Engineer: What is the target, and where is the site?

Analyst: It is integration host factor subunit alpha from Bacillota, a DNA-bending protein. The site spans helices, strands and the N-terminal loop. All structures and outcomes here are computed, not measured.

Engineer: The target sequence is: MASTNEVVYKKDLVVELAEKENLTKVEAERRIDVVFDMVTEKLEAGKDVKLANFFNFFNRKRGEKKAKNPQTGEDMIIHATKTVVAKMTKPLKDRIQGKK

The starting design, a 77-residue minibinder, is: HNNSSKKLSKRAQRLREILELIMMFALRALELGKKNEGKIKKALDAAEEGFNEALGSDDADVEAAEKAFEKFEKAVQ

Structure prediction before any mutation:
């Protein structure tokens, strides 16, 4: 099943940026990659990234939780790990839904 | 802060891939929302939840994020 009919891929964004900014596709891709790399690096460093009119990305600790060891049945603690939470901003939700 | 490097750990690479998918999702959602107001609201909430499940998995599950995007596309059509 081809799921690509209506899907927007990174390459489509690269093509649009190249056209809008009069760049080669290689140059457009590099610029997009720099932005993604910067956001990723901030999140890996434990910082939140808030992009007005788009998404807010928060660095959170996934809390400790108790679980059963599936092999022994004994109680165990799964230790907290770092996670990222993405929250769509209200302005973006409103735009997508046709609100102003 | 890393060494000015473009090299990311494996988890960081997966996180970056999911962030790319989220940005592409937002652009696609803006396009589809112009035509599908009633369907788009429910689909947006589900997609956000799906992306957060992918982000919250132990190793940032790129496949789950891809599926969330595909599911969004199907739900809006």

Each round makes swaps in the binder, working from the best design so far. Do p.Arg16Lys and p.Met23Leu, in helix 1, leave the target bound more firmly?

Analyst: Yes, more firmly, by prediction, so both carry forward. Lys16 keeps salt bridges to target Asp33 and Asp37 without arginine's closeness to the target's positive Lys10. Leu23 retains target Phe36 and Phe54 and adds Leu13. Either swap could be responsible.

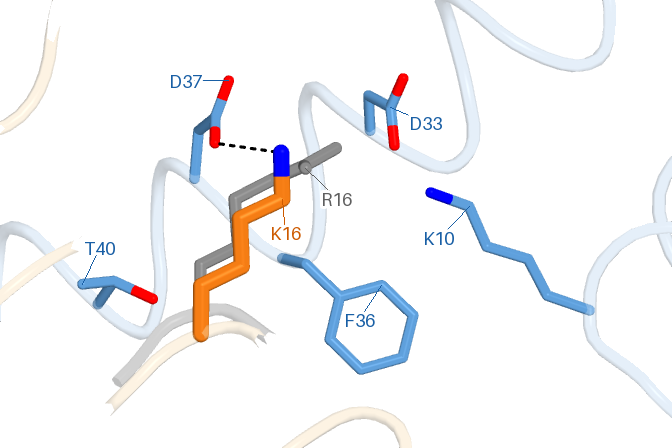
Here is p.Arg16Lys by target Lys10, Asp33 and Asp37, with the old side chain gray, the new orange and target residues blue. Dashes in these pictures mark polar contacts in a single prediction; the text follows the consensus of the predictions, so the two can differ.

Engineer: What's the binding outcome of p.Leu8Phe, in a loop, with p.Glu31Gln in helix 1?

Analyst: A predicted improvement, and both stay. Leu8 only grazes the target, whereas the larger Phe8 rests against its Asp37, Thr40 and Glu41. Gln31 removes a negative charge beside target Glu6, plausibly easing repulsion.

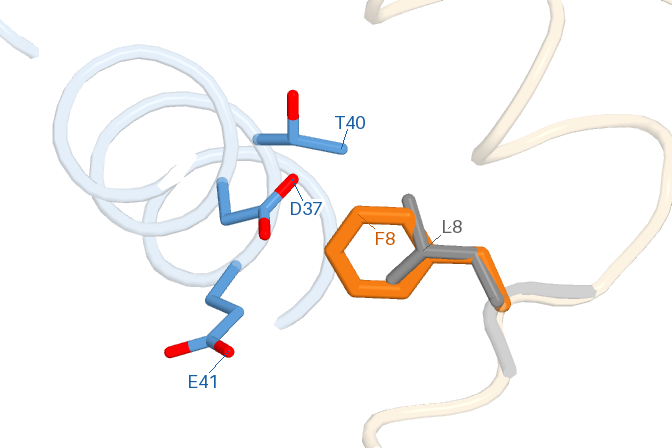
Target Asp37, Thr40 and Glu41 appear with p.Leu8Phe.

Engineer: How would p.Glu20Arg and p.Lys34Gln, in helix 1, change engagement?

Analyst: They weaken modelled engagement and are dropped. Glu20's salt bridge to target Lys10 becomes a meeting of positive charges, the likely cost. Position 34 only brushes target Ile96 either way.

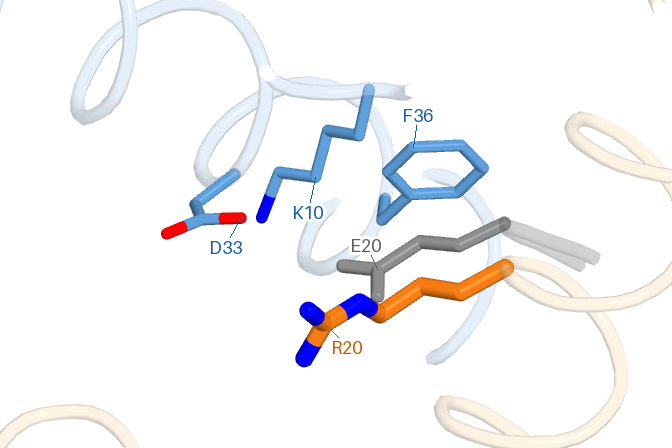
Target Lys10, Asp33 and Phe36 appear with p.Glu20Arg.

Engineer: Is the target held more firmly with p.Leu44Lys and p.Asn52Glu in helix 2?

Analyst: No, far less firmly in the prediction, so neither stays. Leu44 lies against target Met88, Ile96 and Gln97, and Asn52 hydrogen-bonds to the target's Ala86 backbone. Charge may suit neither spot, but the variant has no reliable placement to inspect.

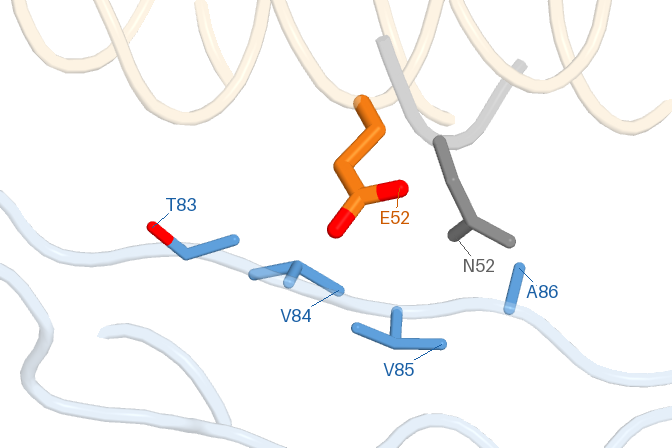
The swap p.Asn52Glu is shown by target Val85 and Ala86.

Engineer: What comes of p.Leu19Phe in helix 1 with p.Ile40Met in helix 2?

Analyst: A reduction in predicted binding, so both are discarded. Phe19 gains target Leu51 and Phe54 but gives up Leu43, while Met40 loses target Gln97. The binder's Leu15 also loses packing, suggesting that the ring disturbs a close fit.

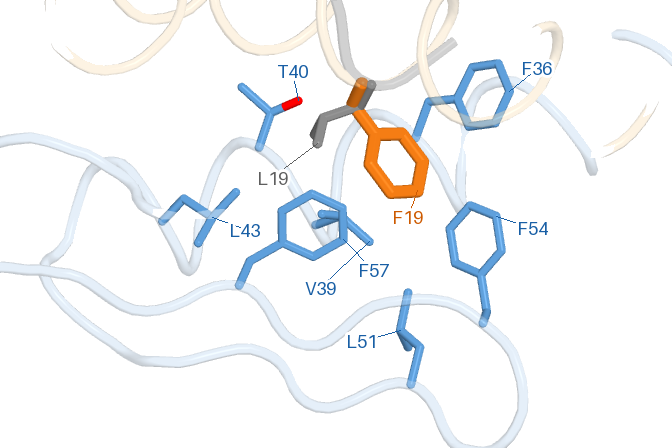
Target Phe36, Leu43, Leu51 and Phe54 appear with p.Leu19Phe.

Engineer: How would p.Ala26Leu and p.Arg28Asn, in helix 1, affect engagement?

Analyst: They weaken computed engagement greatly and are rejected. Leu26 reaches beyond target Phe54 to Leu92, and Asn28 shifts a hydrogen bond from the target's Asn5 backbone to Val8. Binder Leu15 and Ile22 lose contacts, perhaps because the added bulk displaces the helix.

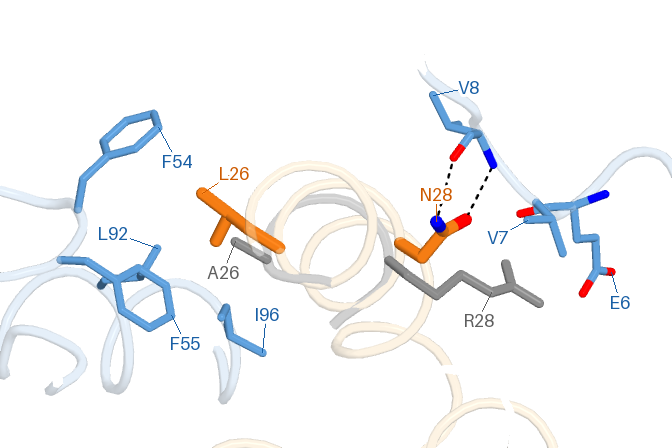
Target Val7, Val8, Phe54 and Leu92 appear with p.Ala26Leu and p.Arg28Asn.

Engineer: Do p.Leu30Phe in helix 1 and p.Leu55Met in helix 2 give a firmer hold?

Analyst: No, the predicted hold is much weaker, so both leucines remain. Phe30 keeps target Leu92, Arg95 and Ile96, and Met55 adds target Ala86 to Val84. Binder Leu15 loses target Thr40, but the contacts hardly explain so large a drop.

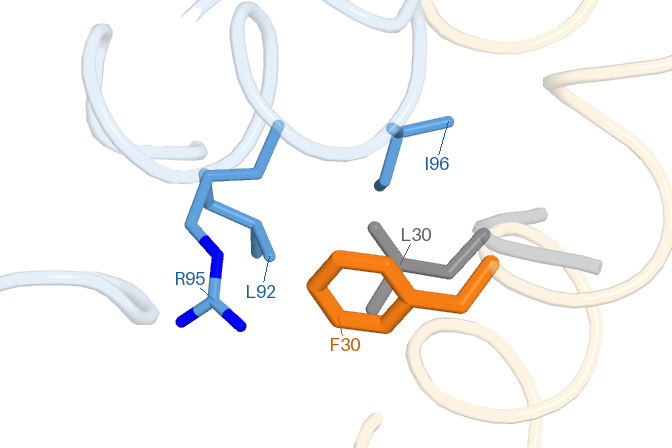
The swap p.Leu30Phe is shown by target Leu92, Arg95 and Ile96.

Engineer: What's the outcome of p.Arg11His in helix 1 with p.Glu73Trp in helix 3?

Analyst: A predicted reduction, and neither is kept. Arg11's salt bridge to target Glu44 becomes a hydrogen bond from the mostly neutral histidine, which may matter. Glu73 skims target Val7, while Trp73 finds no lasting contact.

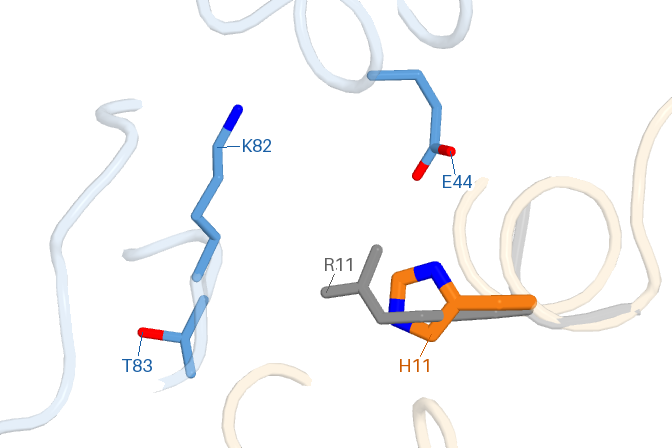
Target Glu44, Lys82 and Thr83 appear with p.Arg11His.

Engineer: How would p.Ser9Val, in a loop, and p.Glu20His in helix 1 alter engagement?

Analyst: They weaken it in the model and are set aside. His20 keeps target Phe36 but forfeits the salt bridge to Lys10. Val9 loses serine's faint touch on target Glu44, and the binder's neighbouring Phe8 loses its packing. Either loss could contribute.

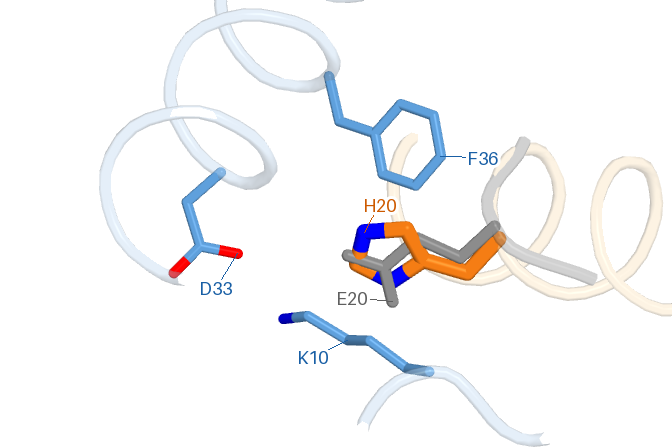
Target Lys10, Asp33 and Phe36 appear with p.Glu20His.

Engineer: Do p.Arg11Lys and p.Ala12Met, in helix 1, tighten binding?

Analyst: No, it is predicted to be about as firm, so the best design so far stands. Lys11 loses the salt bridge to target Glu44, while Met12 extends alanine's Glu44 contact to target Thr40 and Glu41. The effects may cancel.

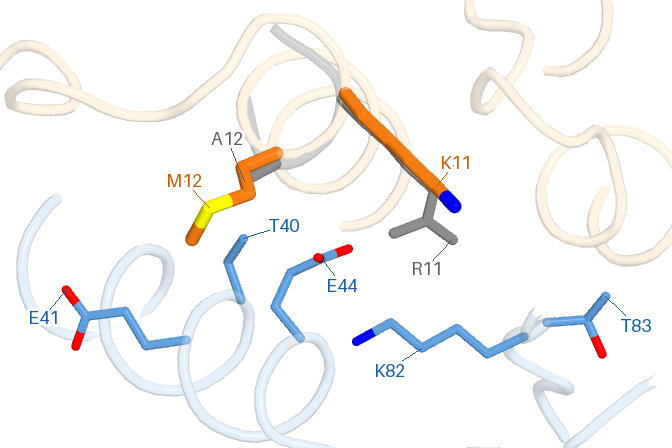
Target Thr40, Glu41 and Glu44 appear with p.Ala12Met and p.Arg11Lys.

Engineer: What results from p.Glu48Asp and p.Gly56Phe in helix 2?

Analyst: A large predicted reduction, so both go. Glu48 hydrogen-bonds to the target's Met88 backbone, and Gly56 sits by target Thr83 and Val84. Aspartate may fall short and phenylalanine may not fit, though the modelled complex is too uncertain to tell.

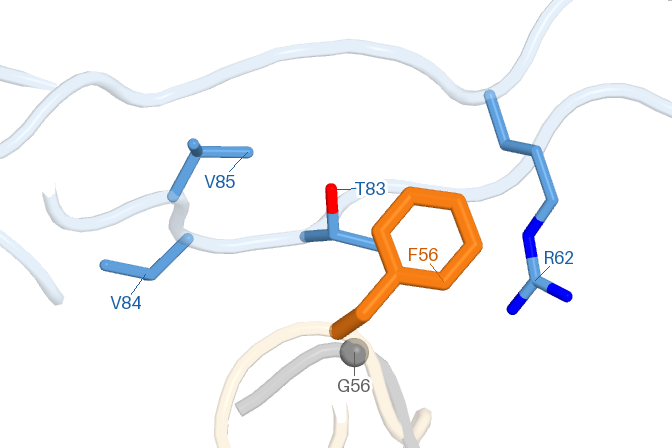
The swap p.Gly56Phe is shown by target Arg62, Thr83 and Val84.

Engineer: How would p.Ser9Asn, in the loop, and p.Ile22Thr in helix 1 change engagement?

Analyst: They weaken predicted engagement sharply and are dropped. Smaller, polar Thr22 keeps target Phe55 but loses Phe57. Asn9 has no stable contact, and binder Phe8 comes away as it does with Val9, hinting that serine supports this loop.

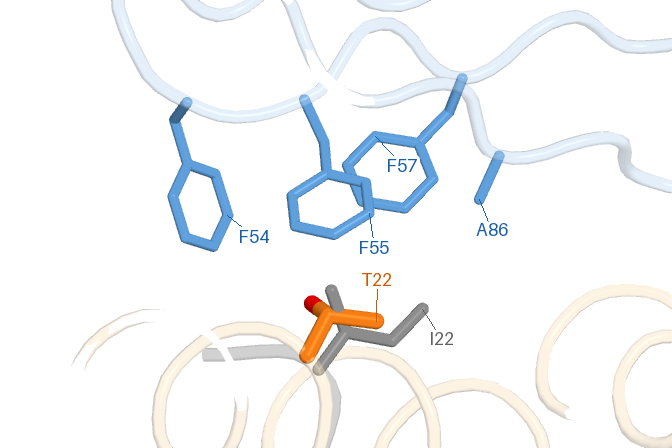
Target Phe54, Phe55 and Phe57 appear with p.Ile22Thr.

Engineer: Is the target bound more firmly with p.Met24Ile in helix 1 and p.Ala60Met in a loop?

Analyst: Yes, by prediction, and both carry forward. Ile24 lies against target Tyr9 just as methionine does. Met60 reaches target Val84, where alanine has no steady partner. That hydrophobic contact may help, though neither swap is isolated.

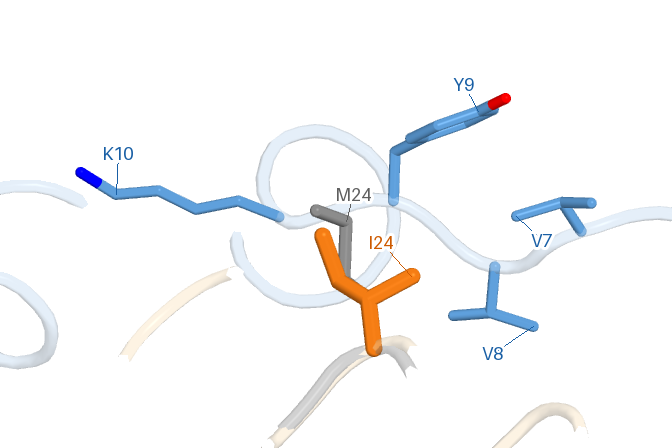
The swap p.Met24Ile is shown by target Val8, Tyr9 and Lys10.

Engineer: What's the outcome of p.Lys16Leu with p.Ala26Leu, in helix 1?

Analyst: A steep reduction in computed binding, so neither stays. Leu16 cannot form lysine's salt bridges to target Asp33 and Asp37. Leu26 adds target Phe55, Met88 and Leu92, yet binder Leu19, Ile22 and Phe25 lose contacts, again suggesting crowding.

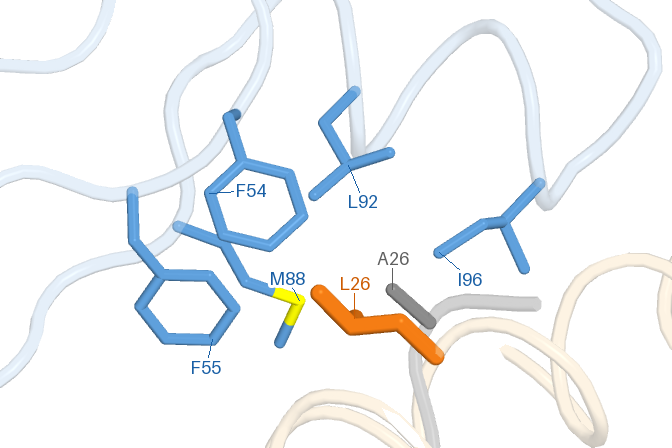
Target Phe54, Phe55, Met88 and Leu92 appear with p.Ala26Leu.

Engineer: How would p.Leu19Trp and p.Phe25Ile, in helix 1, affect engagement?

Analyst: They weaken modelled engagement severely and are discarded. Leu19 nestles among target Phe36, Val39, Leu43 and Phe57, and Phe25 covers target Phe55 and Met88. Tryptophan may overfill one spot and isoleucine underfill the other, but no dependable structure emerges.

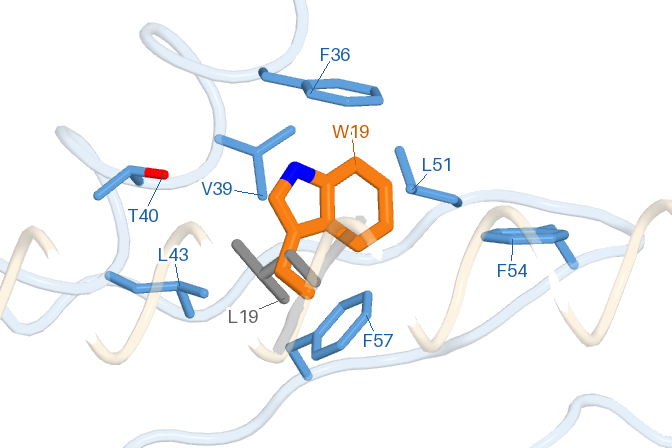
Target Phe36, Val39, Leu43 and Phe57 appear with p.Leu19Trp.

Engineer: Do p.Glu20Thr in helix 1 and p.Leu44Tyr in helix 2 make binding firmer?

Analyst: No, it is predicted to be less firm, so neither is kept. Tyr44 spreads from target Ile96 to Met88, Lys93 and Gln97, hydrogen-bonding to the last. Thr20 touches target Lys10 without a salt bridge, a loss common to every swap at this position and a plausible cause.

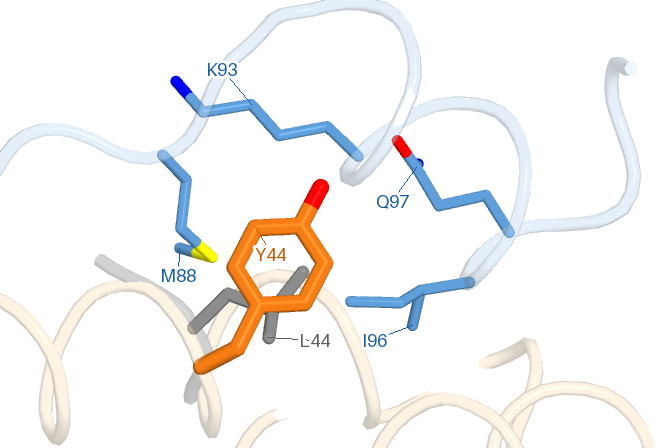
The swap p.Leu44Tyr is shown by target Met88, Lys93, Ile96 and Gln97.

Engineer: Which design is best overall?

Analyst: The one from round 13, carrying p.Leu8Phe, p.Arg16Lys, p.Met23Leu, p.Met24Ile, p.Glu31Gln and p.Ala60Met. Its interface is confidently modelled, and its predicted binding is far better than the start's.

Its sequence is: HNNSSKKFSKRAQRLKEILELILIFALRALQLGKKNEGKIKKALDAAEEGFNEALGSDDMDVEAAEKAFEKFEKAVQ

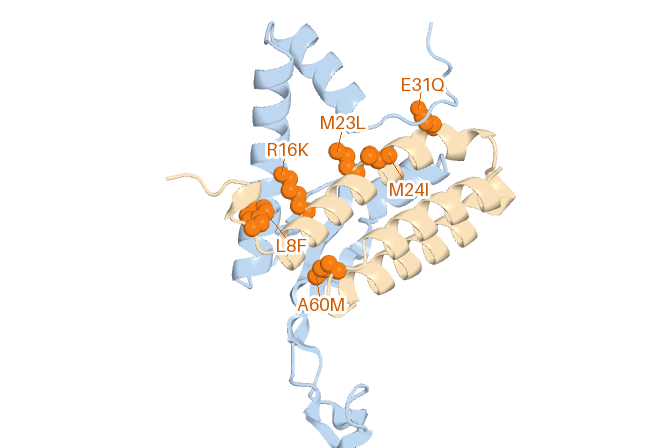
The whole final complex shows the target pale blue, the binder pale orange and the changed side chains as orange spheres.

Engineer: What does this target want from a binder?

Analyst: Since the swaps come in pairs, preferences at single positions are inferences. The predictions favor a closely fitted hydrophobic face on helix 1: Leu19, Ile22, Leu23, Phe25 and a small Ala26 against the target's Phe36, Phe54, Phe55 and Phe57. Binder Leu30, Ile40 and Leu44 cover target Ile96, while Phe8 and Met60 add packing from the loops.

Around that face, they favor complementary charges: binder Lys16 for target Asp33 and Asp37, Glu20 for target Lys10, and Arg11 for target Glu44, with neutral Gln31 beside target Glu6. Binder Glu48 and Asn52 supply hydrogen bonds to the backbone of a target strand.

They disfavor extra bulk at binder positions 19, 26, 30 and 56, a polar residue at 22, a charge at 44, losing the charge at 16 or 20, and replacing Ser9. A larger side chain that touches more of the target often comes with losses among its neighbours.